A binder for this site has to cover aromatic and aliphatic side chains on a set of strands while also accommodating the arginines, lysine, histidines and exposed loop backbone among and around them. The target is a DUF5655 domain-containing protein from an unclassified Nocardioides, possibly just one domain of it, and the design is a 66-residue minibinder. All structures and effects here come from computation, and none has been measured in an experiment.

Target sequence: MSGAPAAPRTAEELFRADPAGLAAYRIVHEALVGWGGCEERVGRSQLGFRRARGFAWLWNPRQYLRHATADVVLTFALDHEVASPRIKQAVRTSPLHVVHHVELADPAVDLDPELLGWLHEAYDRA

Starting binder: MVNLKILAEDRILANKNATLGMAKILYSEAMSEIKEMPEEEREEEERILKRQYRKLMKLIKKMPPD

The two are predicted to dock like this:
Amino acid sequence: MSGAPAAPRTAEELFRADPAGLAAYRIVHEALVGWGGCEERVGRSQLGFRRARGFAWLWNPRQYLRHATADVVLTFALDHEVASPRIKQAVRTSPLHVVHHVELADPAVDLDPELLGWLHEAYDRA
Amino acid sequence: MVNLKILAEDRILANKNATLGMAKILYSEAMSEIKEMPEEEREEEERILKRQYRKLMKLIKKMPPD
Repeated sequence: MSGAPAAPRTAEELFRADPAGLAAYRIVHEALVGWGGCEERVGRSQLGFRRARGFAWLWNPRQYLRHATADVVLTFALDHEVASPRIKQAVRTSPLHVVHHVELADPAVDLDPELLGWLHEAYDRA
Repeated sequence: MVNLKILAEDRILANKNATLGMAKILYSEAMSEIKEMPEEEREEEERILKRQYRKLMKLIKKMPPD
């Protein structure tokens, strides 16, 4: 049909060859639904979660990096920097916008109450 | 080789600040990978990465404010 690879239309298509990404998606989706739901935006390389604005993303770093250490990352935005060794990087992009990067080695273990709590904060403020 | 081009293709997913944050994170990680490469490969890899990053920054600059 198409001569170029089709862009994924769903989270499942985006993470089809990434079991960790799919597992992370299912856990995050369940949490977000429980908190009231949000829009999902499926891109070529990332899945974004949005209310009035985008507040969290799931993505596979191996698309960008030769030697990535994880198969999925949860990124989320808060108005402050979280001080935790779990945060691989935090980047302030404006006075009230700090992007946090957490690698998920094992989503079922890593998406615990602490991490989901940070995601919940991002969700509430979005 | 490190590849930031796919992020440029997805820029409409993220708001401007989130795309900028992602770009900075990936640039930092990519530079760290380059520093671990054999010395004879570093200059070329760094040149390619910086070119990709400059193009990405130009695209982000054109995004509407959040």

Each step makes one change to the parent sequence, the best design up to that point, and is compared with it. Changes always name binder residues.

The binder bearing A18I is predicted to engage the target far less tightly than the parent sequence does. A18, in the first helix, rests against target W57, and with isoleucine there the complex has no reliable placement. The space beside the tryptophan probably fits a methyl group but not a branched side chain.

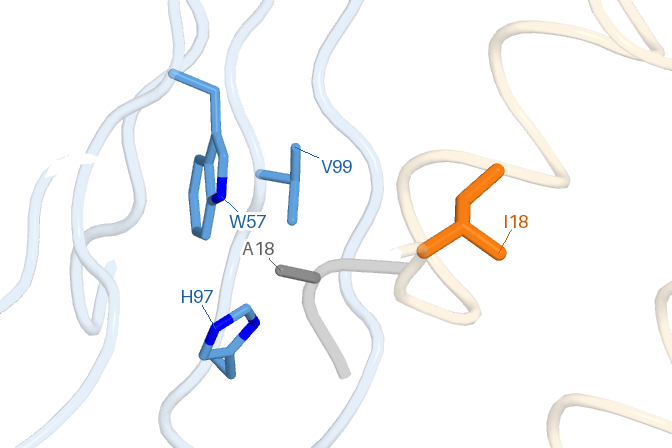
A18I overlaid on the parent's pose near target W57, H97 and V99, with the old side chain gray, the new one orange and target residues blue, as in all close-ups. The close-ups each come from a single predicted structure, whose polar contacts are dashed; the description keeps to bonds found in a majority of the models.

V2S makes predicted binding about the same. V2, in the binder's N-terminal loop, only grazes target Y64 and L65, and serine still grazes Y64. There seems to be little contact to lose, and the parent sequence stays.

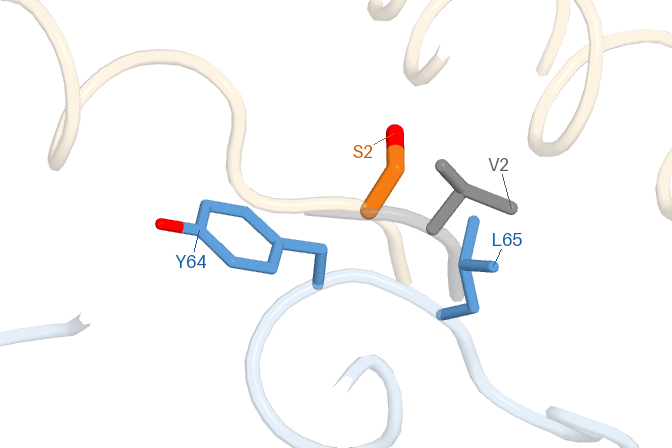
V2S beside target Y64 and L65.

V2I is annotated as making the binder bind better in the model. Isoleucine brushes target Y64 and R66, where valine brushes Y64 and L65. Its extra carbon may help it reach the target loop, though such light contacts do not really explain the gain. V2I joins the parent sequence.

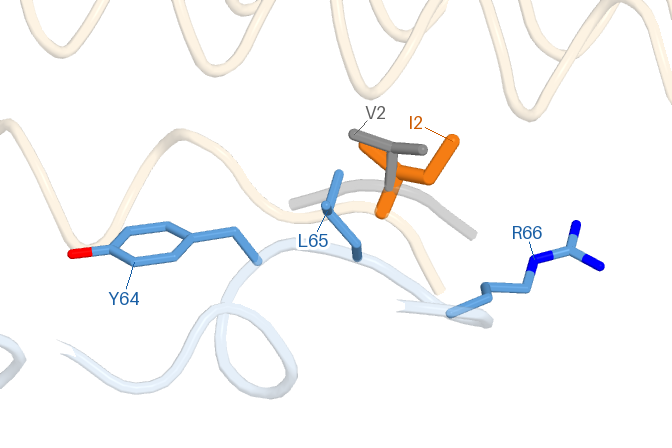
V2I with target Y64, L65 and R66.

On this prediction, N3W would make binding much weaker. The backbone of binder N3 hydrogen-bonds to the backbone of target Y64, and the tryptophan variant cannot be placed with confidence. Although that bond uses no side-chain atoms, a bulky ring may disturb the loop shape it requires.

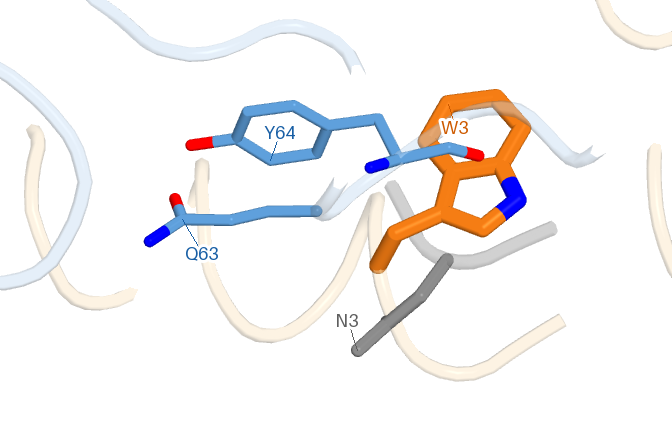
N3W near target Q63 and Y64.

For I25V, the model expects binding to fall. I25, in the first helix, lies against target Q89, V91 and H101 and makes a backbone hydrogen bond to Q89. Valine loses that bond and the V91 contact, and binder E29 loses its own bond to Q89. One carbon less apparently loosens the helix's seat on these strands.

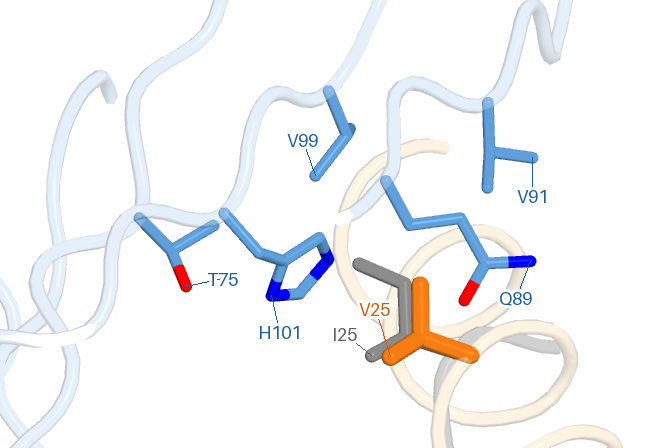
I25V among target T75, Q89, V91, V99 and H101.

With E33R, the binder is expected to hold the target far less tightly than the parent sequence does. E33, further along the same helix, lies against target L65, R66 and H67 and hydrogen-bonds to the backbone of the latter two. Arginine keeps only the H67 contact, probably because it cannot accept hydrogen bonds from backbone NH groups as a carboxylate does. Binder I25 and E29 also lose their bonds to target Q89, and new contacts by binder M1 and I2 do not compensate.

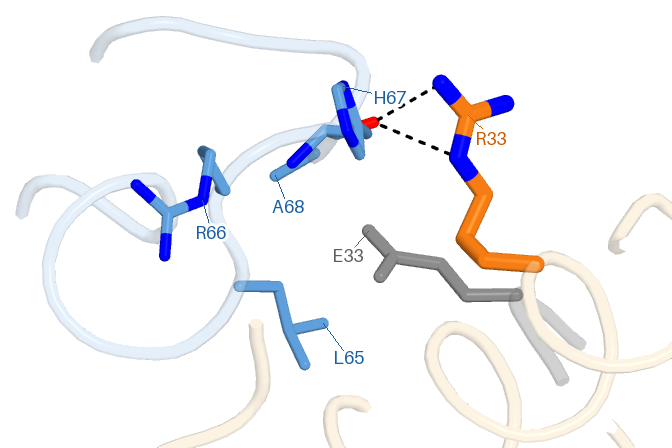
E33R at target L65, R66, H67 and A68.

N17G makes computed binding weaker. N17, early in the first helix, hydrogen-bonds to target T93 and sits against T93 and H97. Glycine has no side chain to make that bond, and merely skims target T93, H97 and V99.

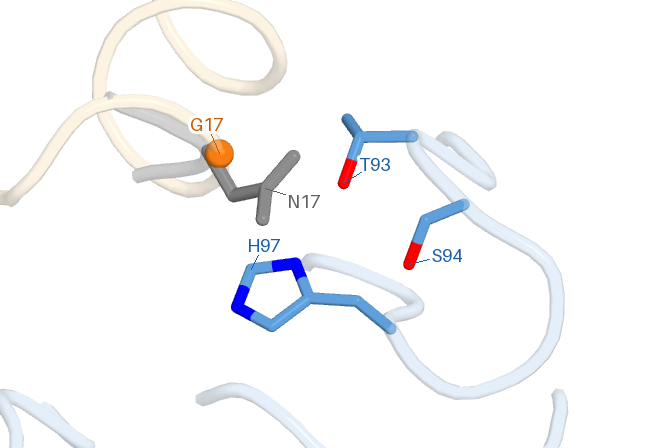
N17G near target T93, S94 and H97.

The prediction for N3L is a binder that binds worse. Position 3 loses its backbone bond to target Y64 and keeps no lasting contact, although binder I2 settles onto Y64. Together with N3W, this suggests that the small polar asparagine supports a loop conformation that larger hydrophobic residues do not.

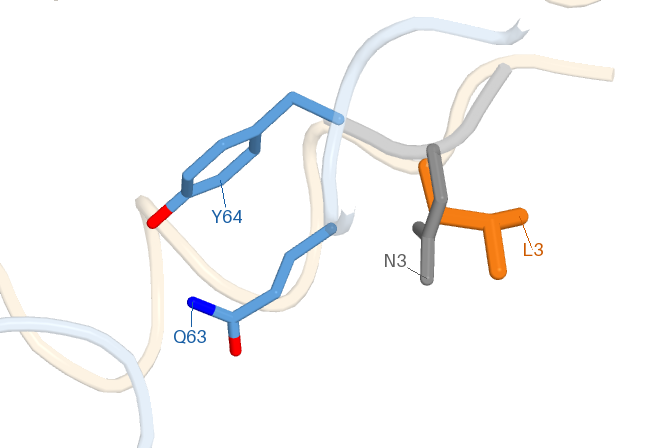
N3L beside target Q63 and Y64.

As modelled, L13E would weaken binding. L13, in the loop before the first helix, lightly touches target R41, Q46 and W57. Glutamate lies against R41 and forms a salt bridge with it, but the ion pair may not repay the cost of stripping water from a carboxylate and losing leucine near W57.

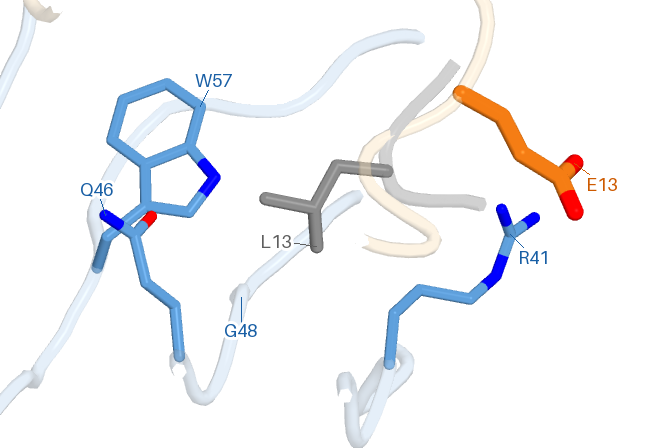
L13E with target R41, Q46, G48 and W57.

For E45V, the model expects a drop in binding. Binder E45, in the second helix, is just within reach of target R66, whereas valine makes no consistent contact. Binder E29 also stops packing against target K88. Even a glancing acid may be useful next to an arginine.

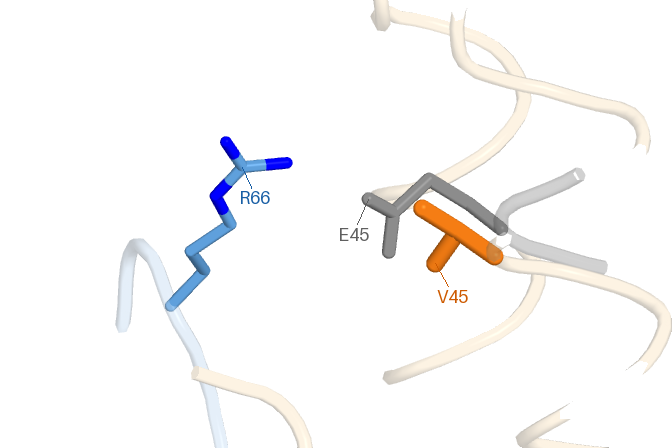
E45V near target R66.

The binder carrying N17W is predicted to grip the target less tightly than the parent sequence. Tryptophan covers target T93, S94 and H97, and binder L26 gains contact with target L65. However, the hydrogen bond to T93 goes, as does the one from binder E29 to target Q89. Both glycine and tryptophan give up the T93 bond, which suggests it matters more than added surface.

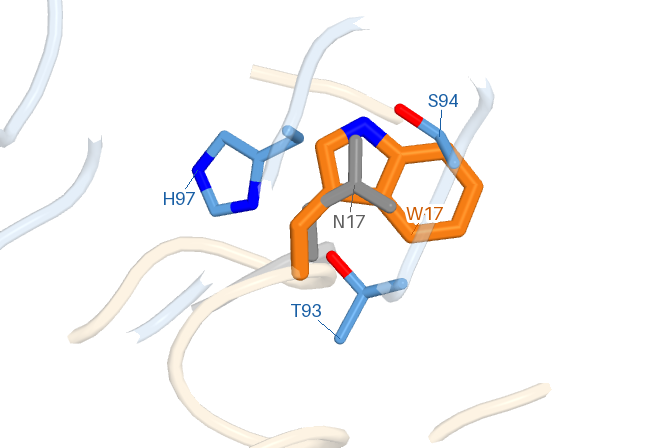
N17W against target T93, S94 and H97.

E29D makes predicted binding weaker. E29, in the first helix, packs against target L65, K88 and H101, forms a salt bridge with K88 and hydrogen-bonds to Q89, despite the nearby negative charge of target E103. Aspartate keeps both polar links but packs only against L65. Glutamate's length therefore seems to count as well as its charge.

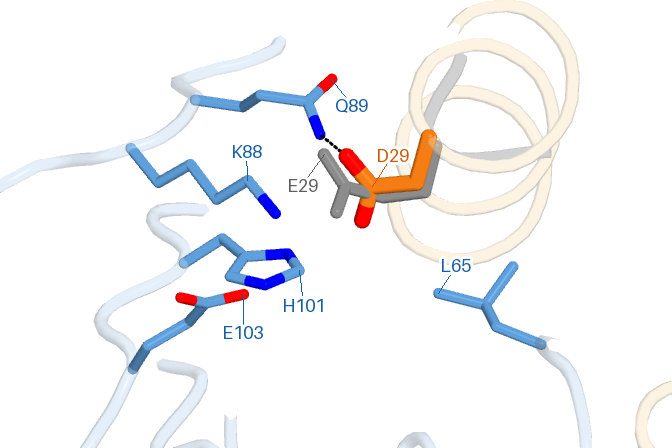
E29D among target L65, K88, Q89, H101 and E103.

I12A is marked as improving the binder's computed binding. I12, in the N-terminal loop, scarcely reaches target R41, while alanine nestles against target Q46 and L47 and makes a backbone hydrogen bond to W57. The smaller side chain probably lets the main chain come closer. Binder L7 gains contact with target Y64 and binder I25 trades target V91 for W59, while binder D10 lets go of target R44. I12A is carried forward with V2I.

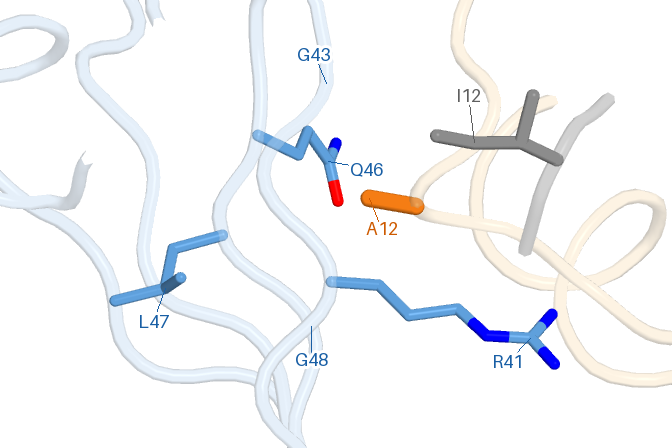
I12A near target R41, G43, Q46, L47 and G48, with the old binder overlaid on the new pose.

On this prediction, I6K would reduce binding. I6, in the same loop, lies against target S45 and Y64, and lysine keeps only S45. A flexible, charged chain is presumably a poorer partner for the tyrosine ring. Elsewhere, binder N17 loses its bond to target T93, while binder I25 regains target V91.

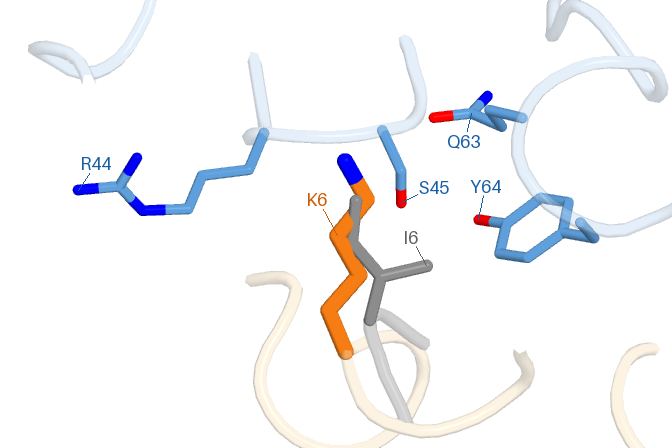
I6K with target R44, S45, Q63 and Y64.

For A18I, now made in the parent sequence containing I2 and A12, the model expects binding to fall sharply. The binder shifts, and position 18 leaves target W57 and only brushes Y64. Binder A12 loses its hold on target Q46 and W57, and binder D10 loses its bond to the Q46 backbone. Crowding at W57 is the likely cause in both backgrounds.

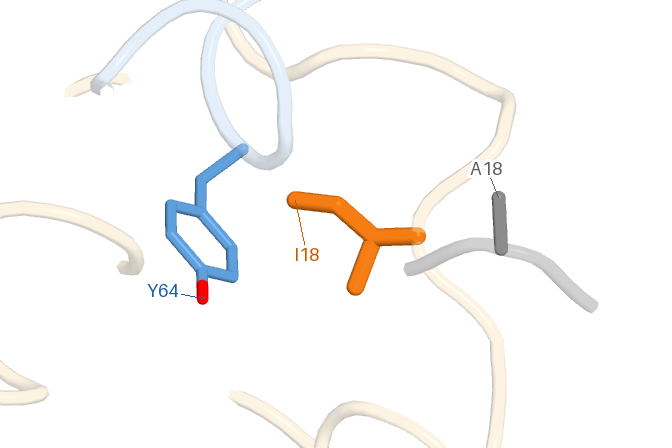
A18I near target Y64, with the old binder overlaid on the new pose.

The binder bearing N15D is predicted to engage the target more tightly than the parent sequence does. N15, just before the first helix, hardly touches target G54. Aspartate hydrogen-bonds to the G54 backbone and forms a salt bridge with target R50, and binder I2 now packs against target R66. Unlike L13E, this change adds charge without altering size or sacrificing a hydrophobic side chain, which may explain the difference. N15D joins the parent sequence.

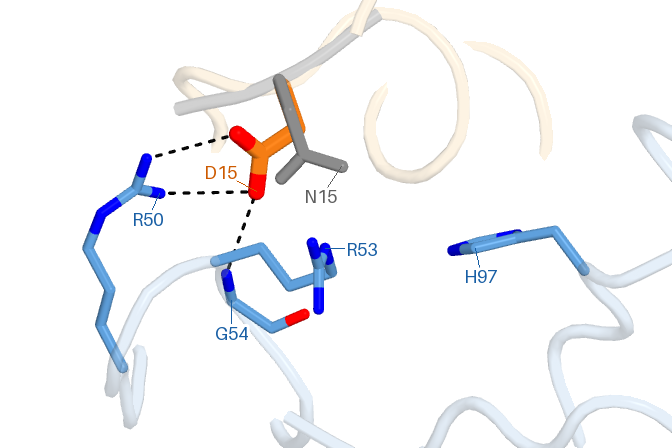
N15D with target R50, R53, G54 and H97.

M22D makes modelled binding far weaker. M22, in the first helix, packs against target Q46, W59 and T75. With aspartate, the binder adopts a different pose, in which position 22 meets target Y64. A short, charged side chain probably cannot fill methionine's place or tolerate burial against W59.

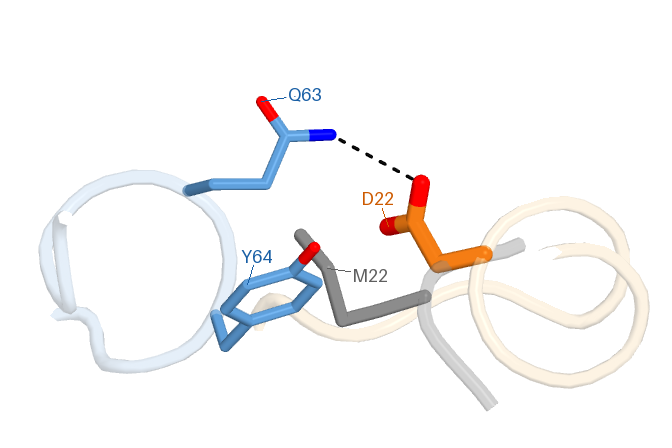
M22D near target Q63 and Y64, with the old binder overlaid on the new pose.

E29R is annotated as worsening predicted binding. Arginine still packs against target L65, K88 and H101, but the salt bridge becomes a pairing of like charges with K88. The hydrogen bonds to target Q89 from binder positions 29 and 25 both disappear. Length without the negative charge appears insufficient.

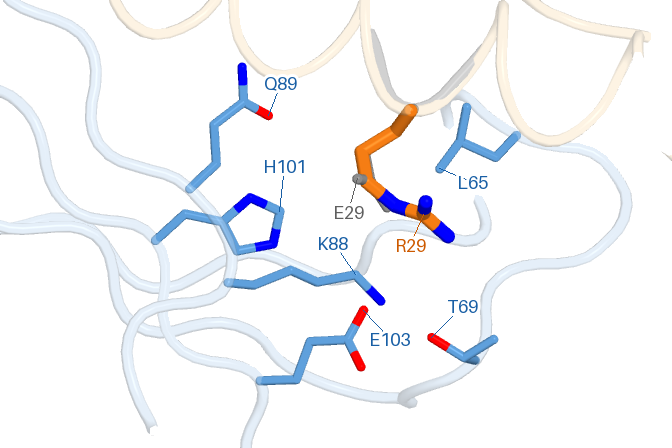
E29R among target L65, T69, K88, Q89, H101 and E103.

By this calculation, E29A would make binding weaker. Alanine retains only the contact with target L65, losing K88, Q89 and H101, and binder I25 loses its backbone bond to Q89. Of the residues tried here, only glutamate supplies both reach and an acidic group.

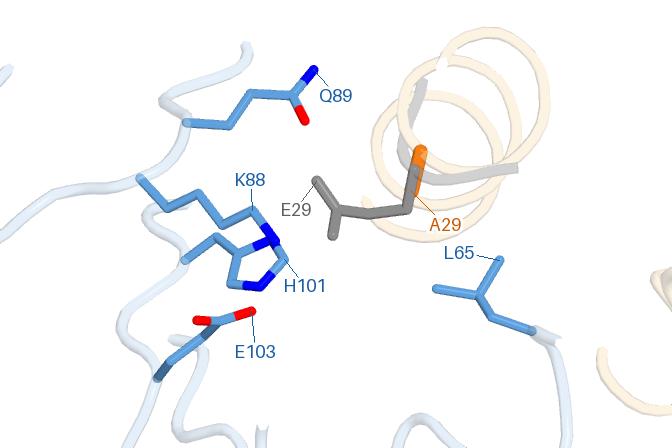
E29A with target L65, K88, Q89, H101 and E103.

The best design overall combines V2I, I12A and N15D. It has a confidently modelled interface and is predicted to bind far better than the starting binder.

Final binder: MINLKILAEDRALADKNATLGMAKILYSEAMSEIKEMPEEEREEEERILKRQYRKLMKLIKKMPPD

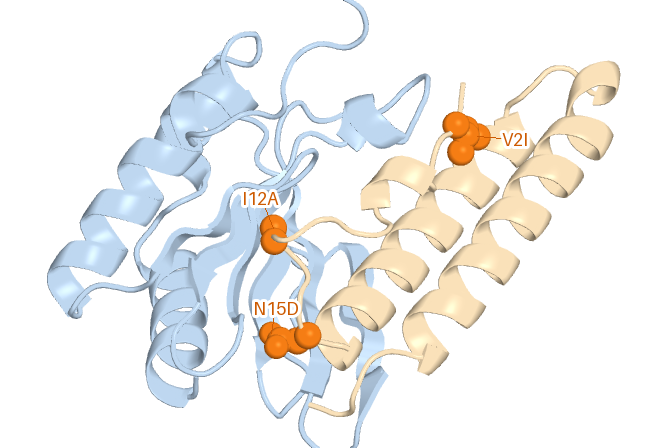
The whole final complex, with the target pale blue, the binder pale orange and side chains that differ from the start as orange spheres.

For this target, the predictions favor a closely fitted hydrophobic helix face: a small A18 against target W57, M22 against target W59 and T75, and a full-length I25 over target Q89 and H101. Around it they favor well-placed polar groups, with binder N17 bonding to target T93, E29 to target K88 and Q89, E33 to the backbone of target R66 to A68, and D15 and E45 pairing with target R50 and R66 respectively. In the binder's N-terminal loop, they prefer isoleucine at 2 and 6, asparagine at 3, leucine at 13, and an alanine at 12 that seems to let the backbone reach target W57.

The predictions argue against extra bulk at binder positions 3 and 18, charge in place of the hydrophobic residues at 6, 13 and 22, arginine at 29 or 33, shorter side chains at 25 or 29, and replacements that forfeit the hydrogen bond at 17.